# Fitting a minibinder to a Lactuca GST-domain protein

Burying a greasy surface is favorable, but burying the charges around it can be costly unless they find partners. That is the problem at this site on a GST N-terminal domain-containing protein from Lactuca, where leucines, isoleucines and aromatic rings sit among charged side chains. The candidate is a 67-residue helical minibinder. Every structure and binding effect here is computed, and however plausible, none has been measured.

Target sequence: MVLKVYADRLSQPSRSVLLFCKIIGIDFEEIQVEVLKNQRFSPEYKAINPMSQVPAIVHGHFKLFESHAILIYLSCSFPGVANHWYPSDVSKRAKIHSVLDWHHSNLHRGSVGLILNTIMAPKGFPSSPQAAKEAEKILMKSLYKLETFWLKDGSFLVGSSHHRLQISV

Starting binder: DDDDDDELLLIVVILVFEVEMKVKMVALAKRYSGDGNEDAVDEFVKQFDDDFKEVVDEVVREYRRRR

Backbone model:
Amino acid sequence: MVLKVYADRLSQPSRSVLLFCKIIGIDFEEIQVEVLKNQRFSPEYKAINPMSQVPAIVHGHFKLFESHAILIYLSCSFPGVANHWYPSDVSKRAKIHSVLDWHHSNLHRGSVGLILNTIMAPKGFPSSPQAAKEAEKILMKSLYKLETFWLKDGSFLVGSSHHRLQISV
Amino acid sequence: DDDDDDELLLIVVILVFEVEMKVKMVALAKRYSGDGNEDAVDEFVKQFDDDFKEVVDEVVREYRRRR
């Protein structure tokens, strides 16, 4: 059974799932759900994800949404996926979930909030100057914590330390 | 040391996209202040599609090199 990934590459959570599948070599079918054409709200897509958001997956009869839950499912459900993606050690799992929860509540909330209330306003997304200012505050605080805490001792980015992306704010 | 890097690769998948987007988000936020320009949205969409292709190729190559 071929994994189906319903995604829009404009969506950051969609890109995370697509990237993960490509890194680990999962065979999948990418099905585009165009956010800017409101395809998330179609009856066909609501039958897969009633929350009308991307990404979502269909794996046989199994349907799942929420990008972080999808990443965990994929880490555990395909043969040949290395254990380091989601190890059984409780402390390592707790740290993975801590970063994933922090990302949802902080970095993603700030970045999507700013984009929707500024760049996407001409495409009909609801916007307000107050929401844009709050999202920017959350985003800048999150980028600071990413640089000073989550990545502080890390050559954790793709590649070796020779290819480390420089983070400045 | 190397085992610690392997144990946190799921975190790296998520954070790579956020790091690659950091400079662009800050620059767009500063440039876009108060201006609802539809051309800026189209450029944003195109830039992310191009960046996605480049980041995917880079990440896949590096992961396979480490293995």

Each step applies one or more swaps to the best binder so far, the incumbent. The starting design has no reliable pose on the target, so its residues have no contacts worth trusting.

## 1. Y63K

This swap trades the aromatic Tyr63 in the binder's third helix for a flexible cation. With Y63K introduced, predicted affinity falls. Neither version docks convincingly, so contacts cannot explain the drop.

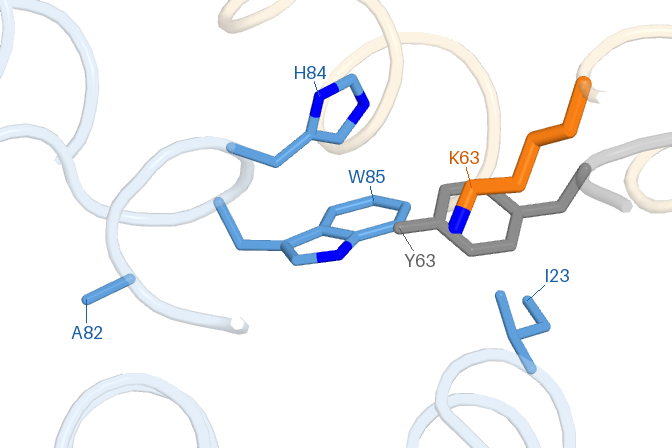
Y63K near target Ile23, His84 and Trp85, with the old side chain gray, the new one orange and target residues blue. The close-ups each come from a single predicted structure, whose polar contacts are dashed; a bond that most other predictions lack is treated as absent in the text.

## 2. E38R, V41A and F52M

In the binder's third helix, E38R reverses a charge, V41A trims a side chain and F52M removes a ring. The trio compromises predicted affinity. The pose is still uncertain, and no single swap can be blamed.

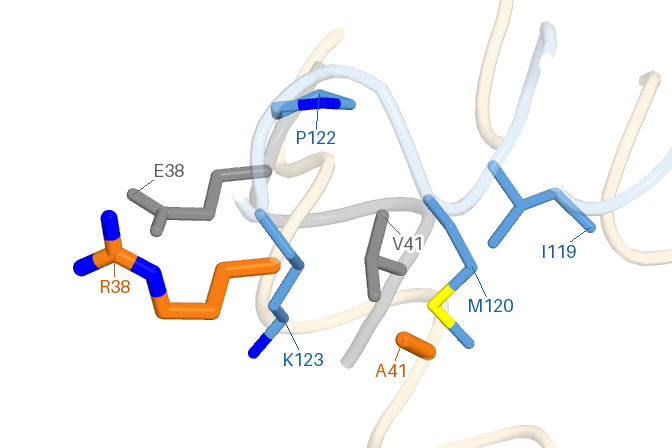
V41A and E38R with target Ile119, Met120, Pro122 and Lys123.

## 3. V19Q, E20A and F44T

The binder is altered by V19Q and E20A in its second helix and F44T in its third, making two hydrophobic positions polar and removing an acid. Its modelled grip stays much as it was. No dependable pose emerges, and the start remains the incumbent.

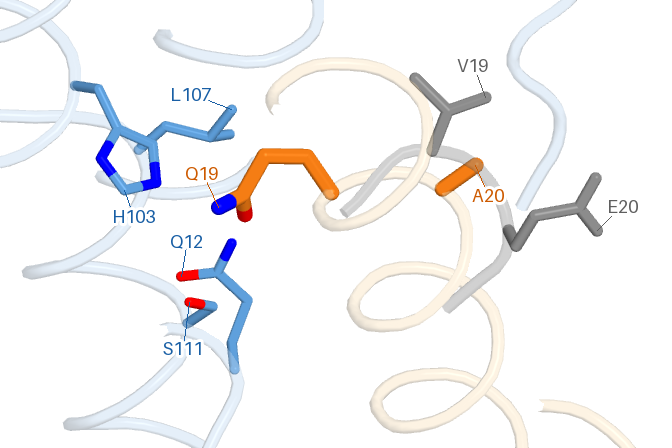
V19Q and E20A with target Gln12, His103, Leu107 and Ser111, the old binder laid onto the new pose.

## 4. E7L

Glu7, in a loop just before the binder's second helix, becomes leucine. Computationally, this binder performs comparably to the incumbent. The extra hydrophobic surface does not settle it on the target.

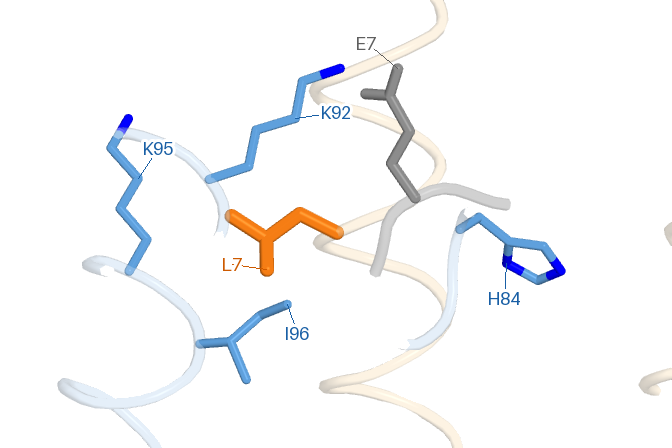
E7L with target His84, Lys92, Lys95 and Ile96.

## 5. E18I

Glu18, within the binder's second helix, gives up its charge for a branched hydrocarbon. After E18I, the binder is expected to hold on about as tightly as the incumbent does. Its placement stays unresolved.

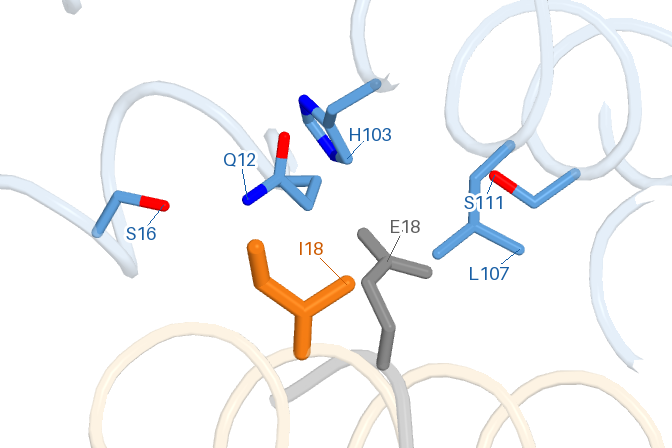
E18I with target Gln12, Ser16, His103 and Leu107.

## 6. I11L

Changing Ile11 to leucine moves a branch point in the binder's second helix while preserving size. With I11L introduced, computed affinity holds steady. There is still no trustworthy interface to interpret.

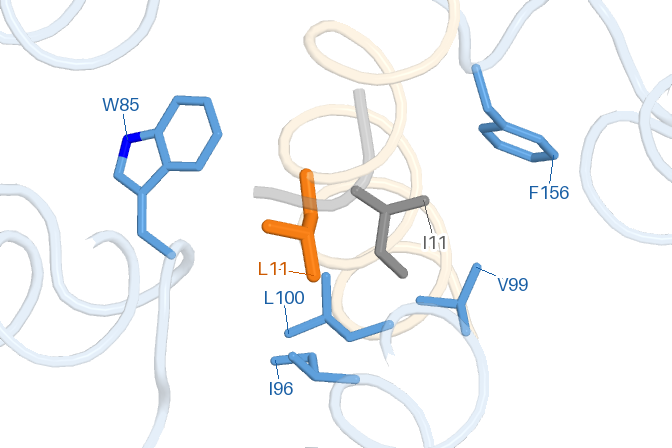
I11L with target Trp85, Ile96, Val99 and Leu100.

## 7. E62R

This swap turns Glu62, late in the binder's third helix, from negative to positive. The mutation leaves predicted affinity roughly unchanged. Without a firm pose, that says little about which charge belongs here, and the start keeps its place.

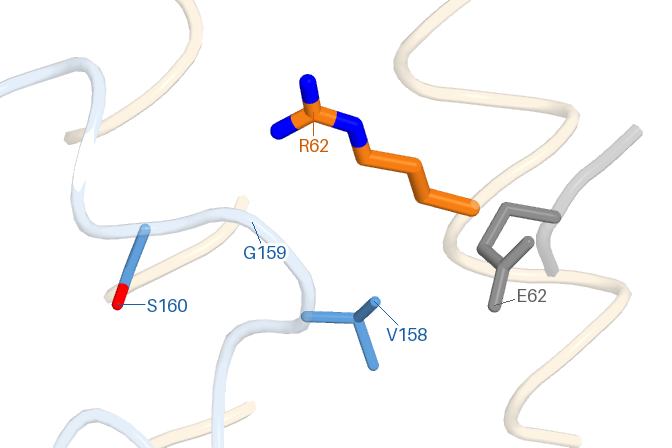
E62R with target Val158, Gly159 and Ser160.

## 8. E20V and A29I

The binder is altered by E20V and A29I, which replace an acid and a small side chain in its second helix with branched hydrocarbons. Its predicted grip tightens greatly, and this design becomes the incumbent.

A credible pose now appears, with binder Ile29 against target Ile119 and binder Val20 grazing target Gln166. Isoleucine plausibly reaches a hydrophobic patch that alanine cannot, while valine may avoid the cost of burying a charge. Neither swap is tested alone, so the credit belongs to the pair.

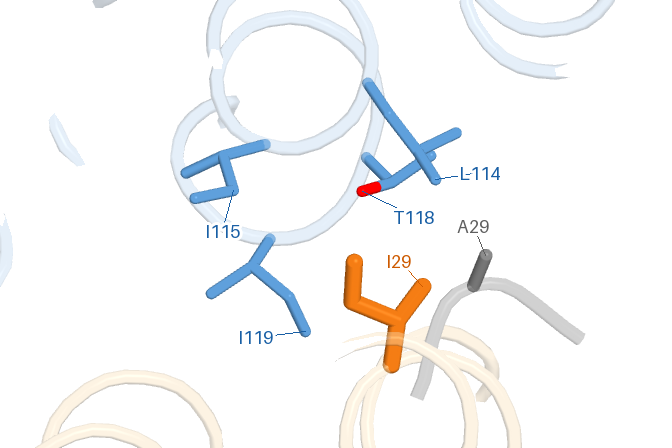
A29I with target Leu114, Ile115, Thr118 and Ile119, the old binder laid onto the new pose.

## 9. Y32W

Tyr32, in the binder's second helix, only brushes target Ile119 before being enlarged to tryptophan. In the calculation, the Y32W binder compares very unfavorably with the incumbent. The reliable pose disappears. Such a faint original contact does not explain this, though the larger ring may disturb how the binder's helices sit together.

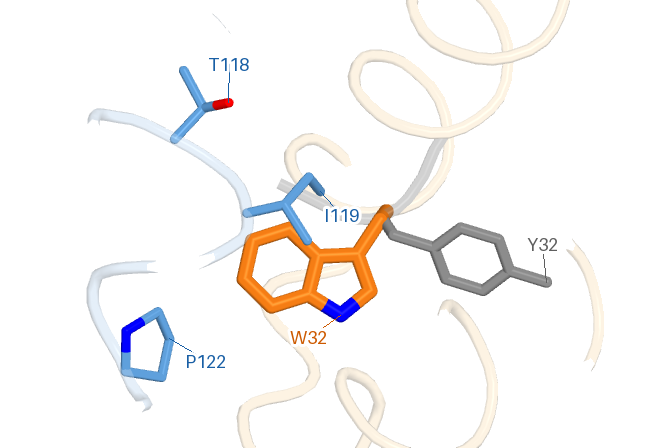
Y32W with target Thr118, Ile119 and Pro122.

## 10. V16A

Val16, in the binder's second helix, rests against target Leu151 and Phe156. After V16A, the binder is predicted to hold on more tightly than the incumbent, which it replaces.

Ala16 makes only glancing contact with target Leu151 and Ile167. However, binder Val12 now meets target Leu151, and binder Asp4 and Glu7 reach target Lys92 and His84, respectively. Some contacts go, including the salt bridge from binder Asp42 to target Lys123. The smaller side chain probably lets the helix settle better, and alanine also favors helical structure more than valine does.

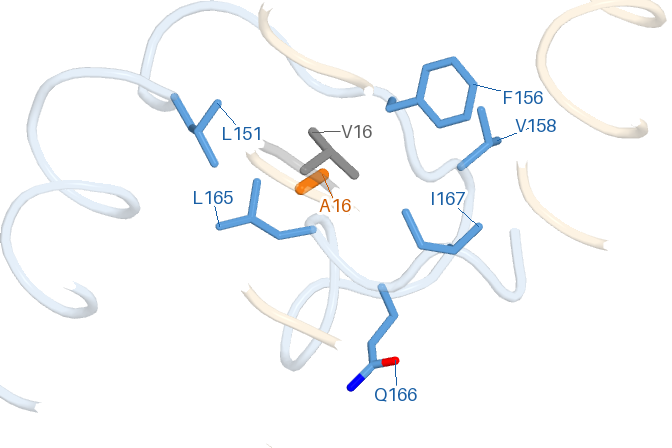
V16A with target Leu151, Phe156, Leu165 and Ile167.

## 11. I14M, F44H and R66Y

These swaps span both long binder helices. Ile14 lightly touches target Ser16, Leu19, Phe20 and Trp85, while Phe44 leans on target Ile119 and Arg66 on target Phe156. With all three introduced, predicted affinity falls sharply.

The binder no longer has a convincing placement. A polar histidine may suit target Ile119 poorly, but either of the other swaps could be responsible.

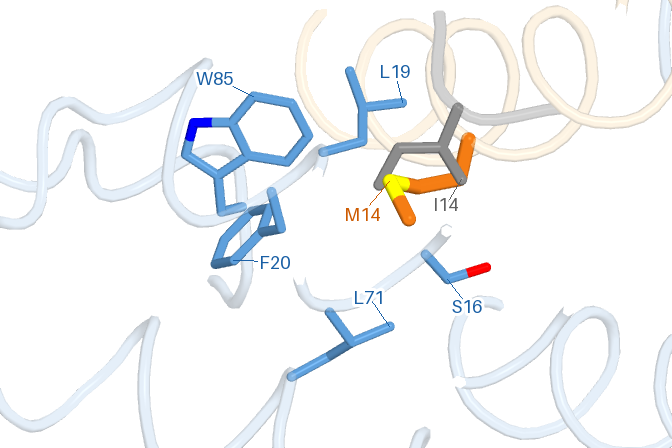
I14M with target Ser16, Leu19, Phe20 and Trp85.

## 12. V19K

Val19, in the binder's second helix, lies against target Leu143 and Leu146. The V19K mutation boosts predicted affinity and is carried forward.

Lys19 keeps the contact with target Leu146 and forms a salt bridge to target Glu147. Lysine likely suits this boundary because its hydrocarbon stem can cover leucine while its charged tip reaches the acid. Elsewhere, binder Glu18 gains contact with target Leu107, while binder Asp4 loses its salt bridge to target Lys92.

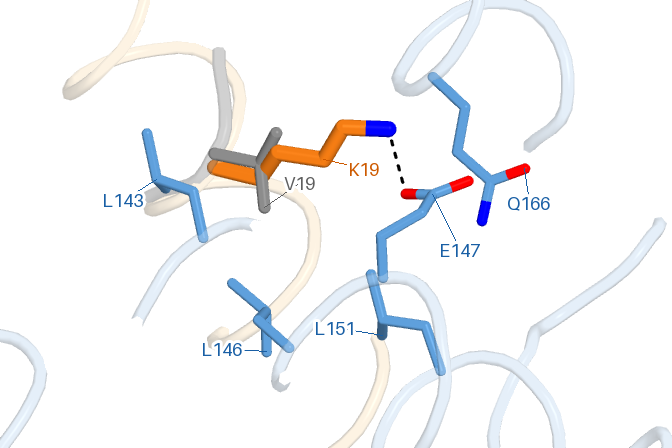
V19K with target Leu143, Leu146 and Glu147.

## 13. E18H and E62D

The binder is altered by E18H and E62D. Its Glu18 touches target Gln12 and Leu107 and forms a salt bridge with target Arg15, whereas its Glu62 has no steady partner. The modelled grip loosens greatly.

His18 sits against target Gln12 and hydrogen-bonds to target Ser16, and binder Asp62 grazes target Leu165. The salt bridge is gone, which could be costly in this design because binder Lys22 also lies near the positive target Arg15.

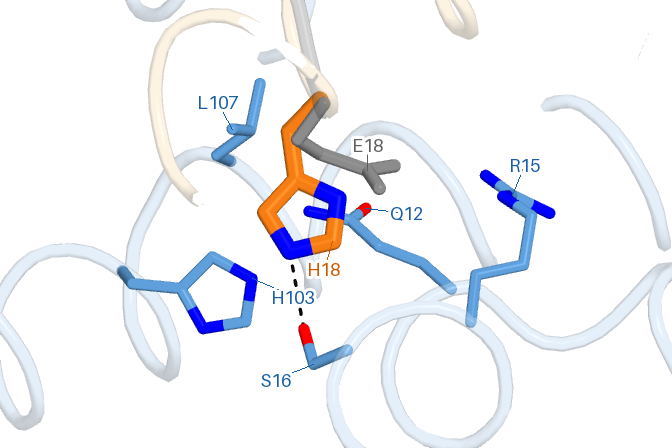
E18H with target Gln12, Arg15, Ser16 and Leu107.

## 14. V13A, V26L and E62D

In the binder, Val13 brushes target Leu19 and Ile23, Val26 contacts target Met140, and Glu62 has no lasting contact. Computationally, the binder carrying these three swaps binds comparably to the incumbent, which stays.

Ala13 remains a light contact, and binder Leu26 shifts to target Leu139. Binder Asp62 meets target Leu165 and hydrogen-bonds to the backbone of target Gln166. E62D is tolerated in this company, suggesting that E18H causes the previous drop.

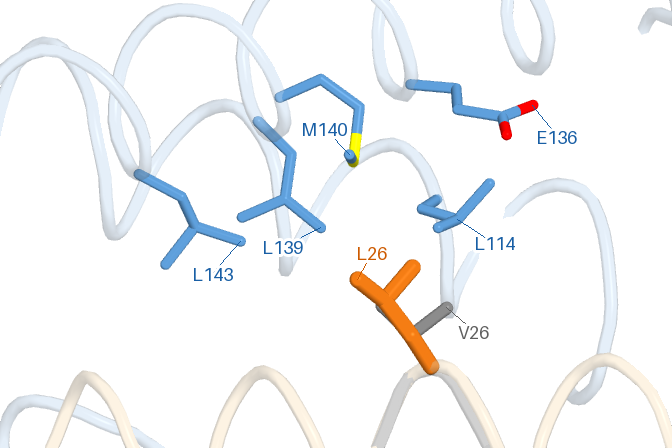
V26L with target Leu114, Leu139, Met140 and Leu143.

## 15. F52W

Phe52, in the binder's third helix, nestles against target Arg9, Arg15 and Leu18. After F52W, the binder is expected to hold on far more loosely than the incumbent does.

Trp52 keeps those neighbors and adds target Lys22, but binder Glu18 loses its contact with target Leu107. The bulkier ring may push the surrounding interface out of register. Touching more of the target need not mean fitting it better.

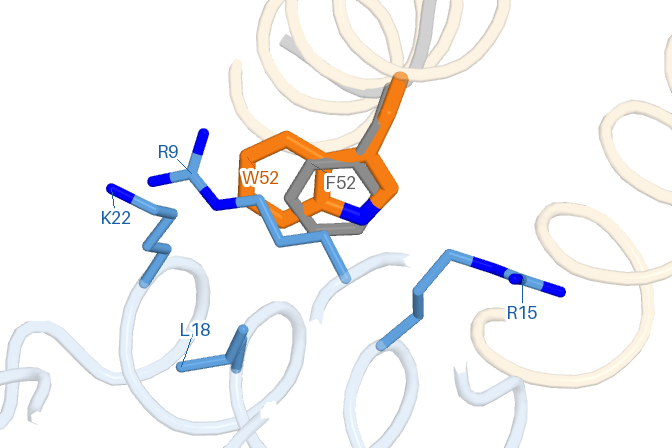
F52W with target Arg9, Arg15, Leu18 and Lys22.

## 16. L10A, E18H and F52W

Binder Leu10 contacts target Ile23, His84 and Trp85, while binder Glu18 and Phe52 both engage target Arg15. With the three swaps introduced, computed affinity drops steeply.

The pose shifts. Binder Ala10 no longer reaches target Ile23, binder His18 lies against target His103 and Leu107, and binder Trp52 again extends to target Lys22. Binder Lys22 loses its hydrogen bond to target Gln12. Since F52W is damaging alone, the other swaps cannot be judged separately.

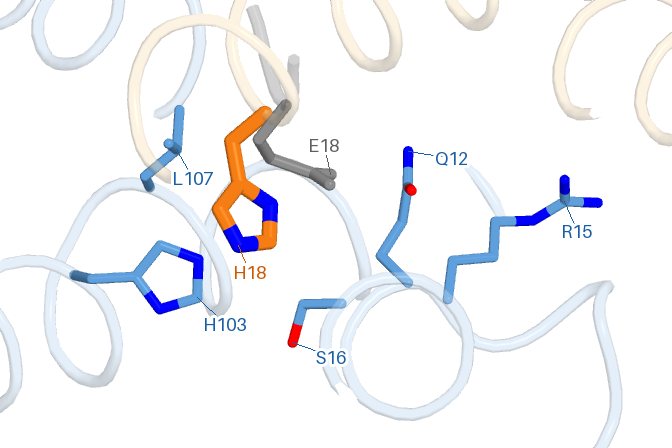
E18H with target Gln12, Arg15, His103 and Leu107.

## 17. D6K, E18H and K22D

Asp6, in the binder's first helix, has no steady target contact, and binder Glu18 pairs with target Arg15. Binder Lys22 hydrogen-bonds to target Gln12 and the backbone of target Leu107, and packs against nearby leucines, but sits close to that same arginine. Together, the mutations boost predicted affinity, giving a new incumbent.

Binder Asp22 hydrogen-bonds to target Gln12 and Ser111 and still touches target Leu139. Binder His18 contacts target Gln12 and His103 and hydrogen-bonds to target Ser16, while binder Lys6 finds no partner. Removing the lysine's repulsion may make the old salt bridge dispensable, which would explain why His18 fares better here than alongside Lys22. No variant isolates that effect.

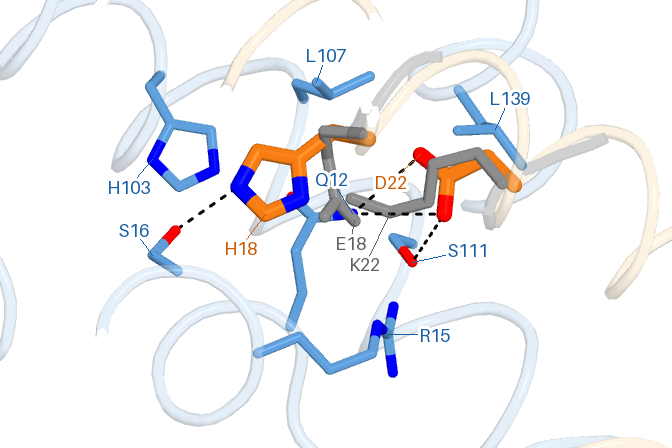
K22D and E18H with target Gln12, Arg15, Ser16, His103 and Ser111.

The design from step 17 is the best overall, with a confidently modelled interface and far better predicted binding than the start. It carries D6K, V16A, E18H, V19K, E20V, K22D and A29I.

Final binder: DDDDDKELLLIVVILAFHKVMDVKMVALIKRYSGDGNEDAVDEFVKQFDDDFKEVVDEVVREYRRRR

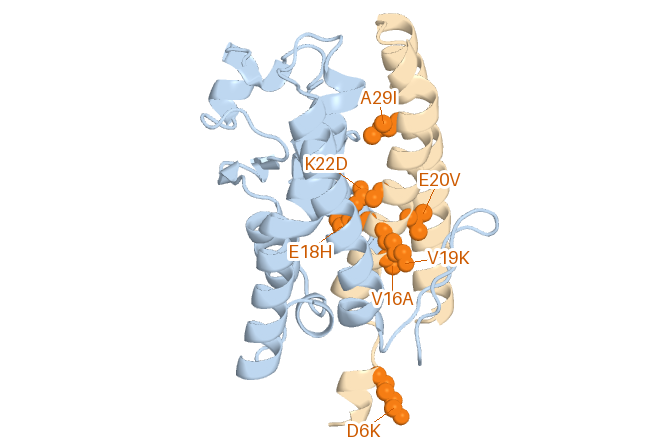
The final complex, with the target pale blue, the binder pale orange and side chains that differ from the start as orange spheres.

The predictions favor a hydrophobic second helix with a few well-placed polar groups. On the binder, Val20 and Ile29 work as a pair, ending up against target Val158 and His163 and target Leu114 and Thr118, respectively. Binder position 16 does better small, and position 19 suits a long cation that reaches past target Leu146 to Glu147. Near target Gln12, Ser16 and Ser111, binder His18 and Asp22 are favored together as hydrogen-bonding partners.

The binder's third helix supplies aromatic packing, with Phe44 on target Ile115 and Ile119, Phe52 by target Arg15 and Leu18, and Tyr63 on target Ile23 and Phe156. The predictions argue against tryptophan at binder positions 32 and 52, against lysine at 63 in the starting design, and, more tentatively, against removing the binder's Glu18 while its Lys22 still faces target Arg15.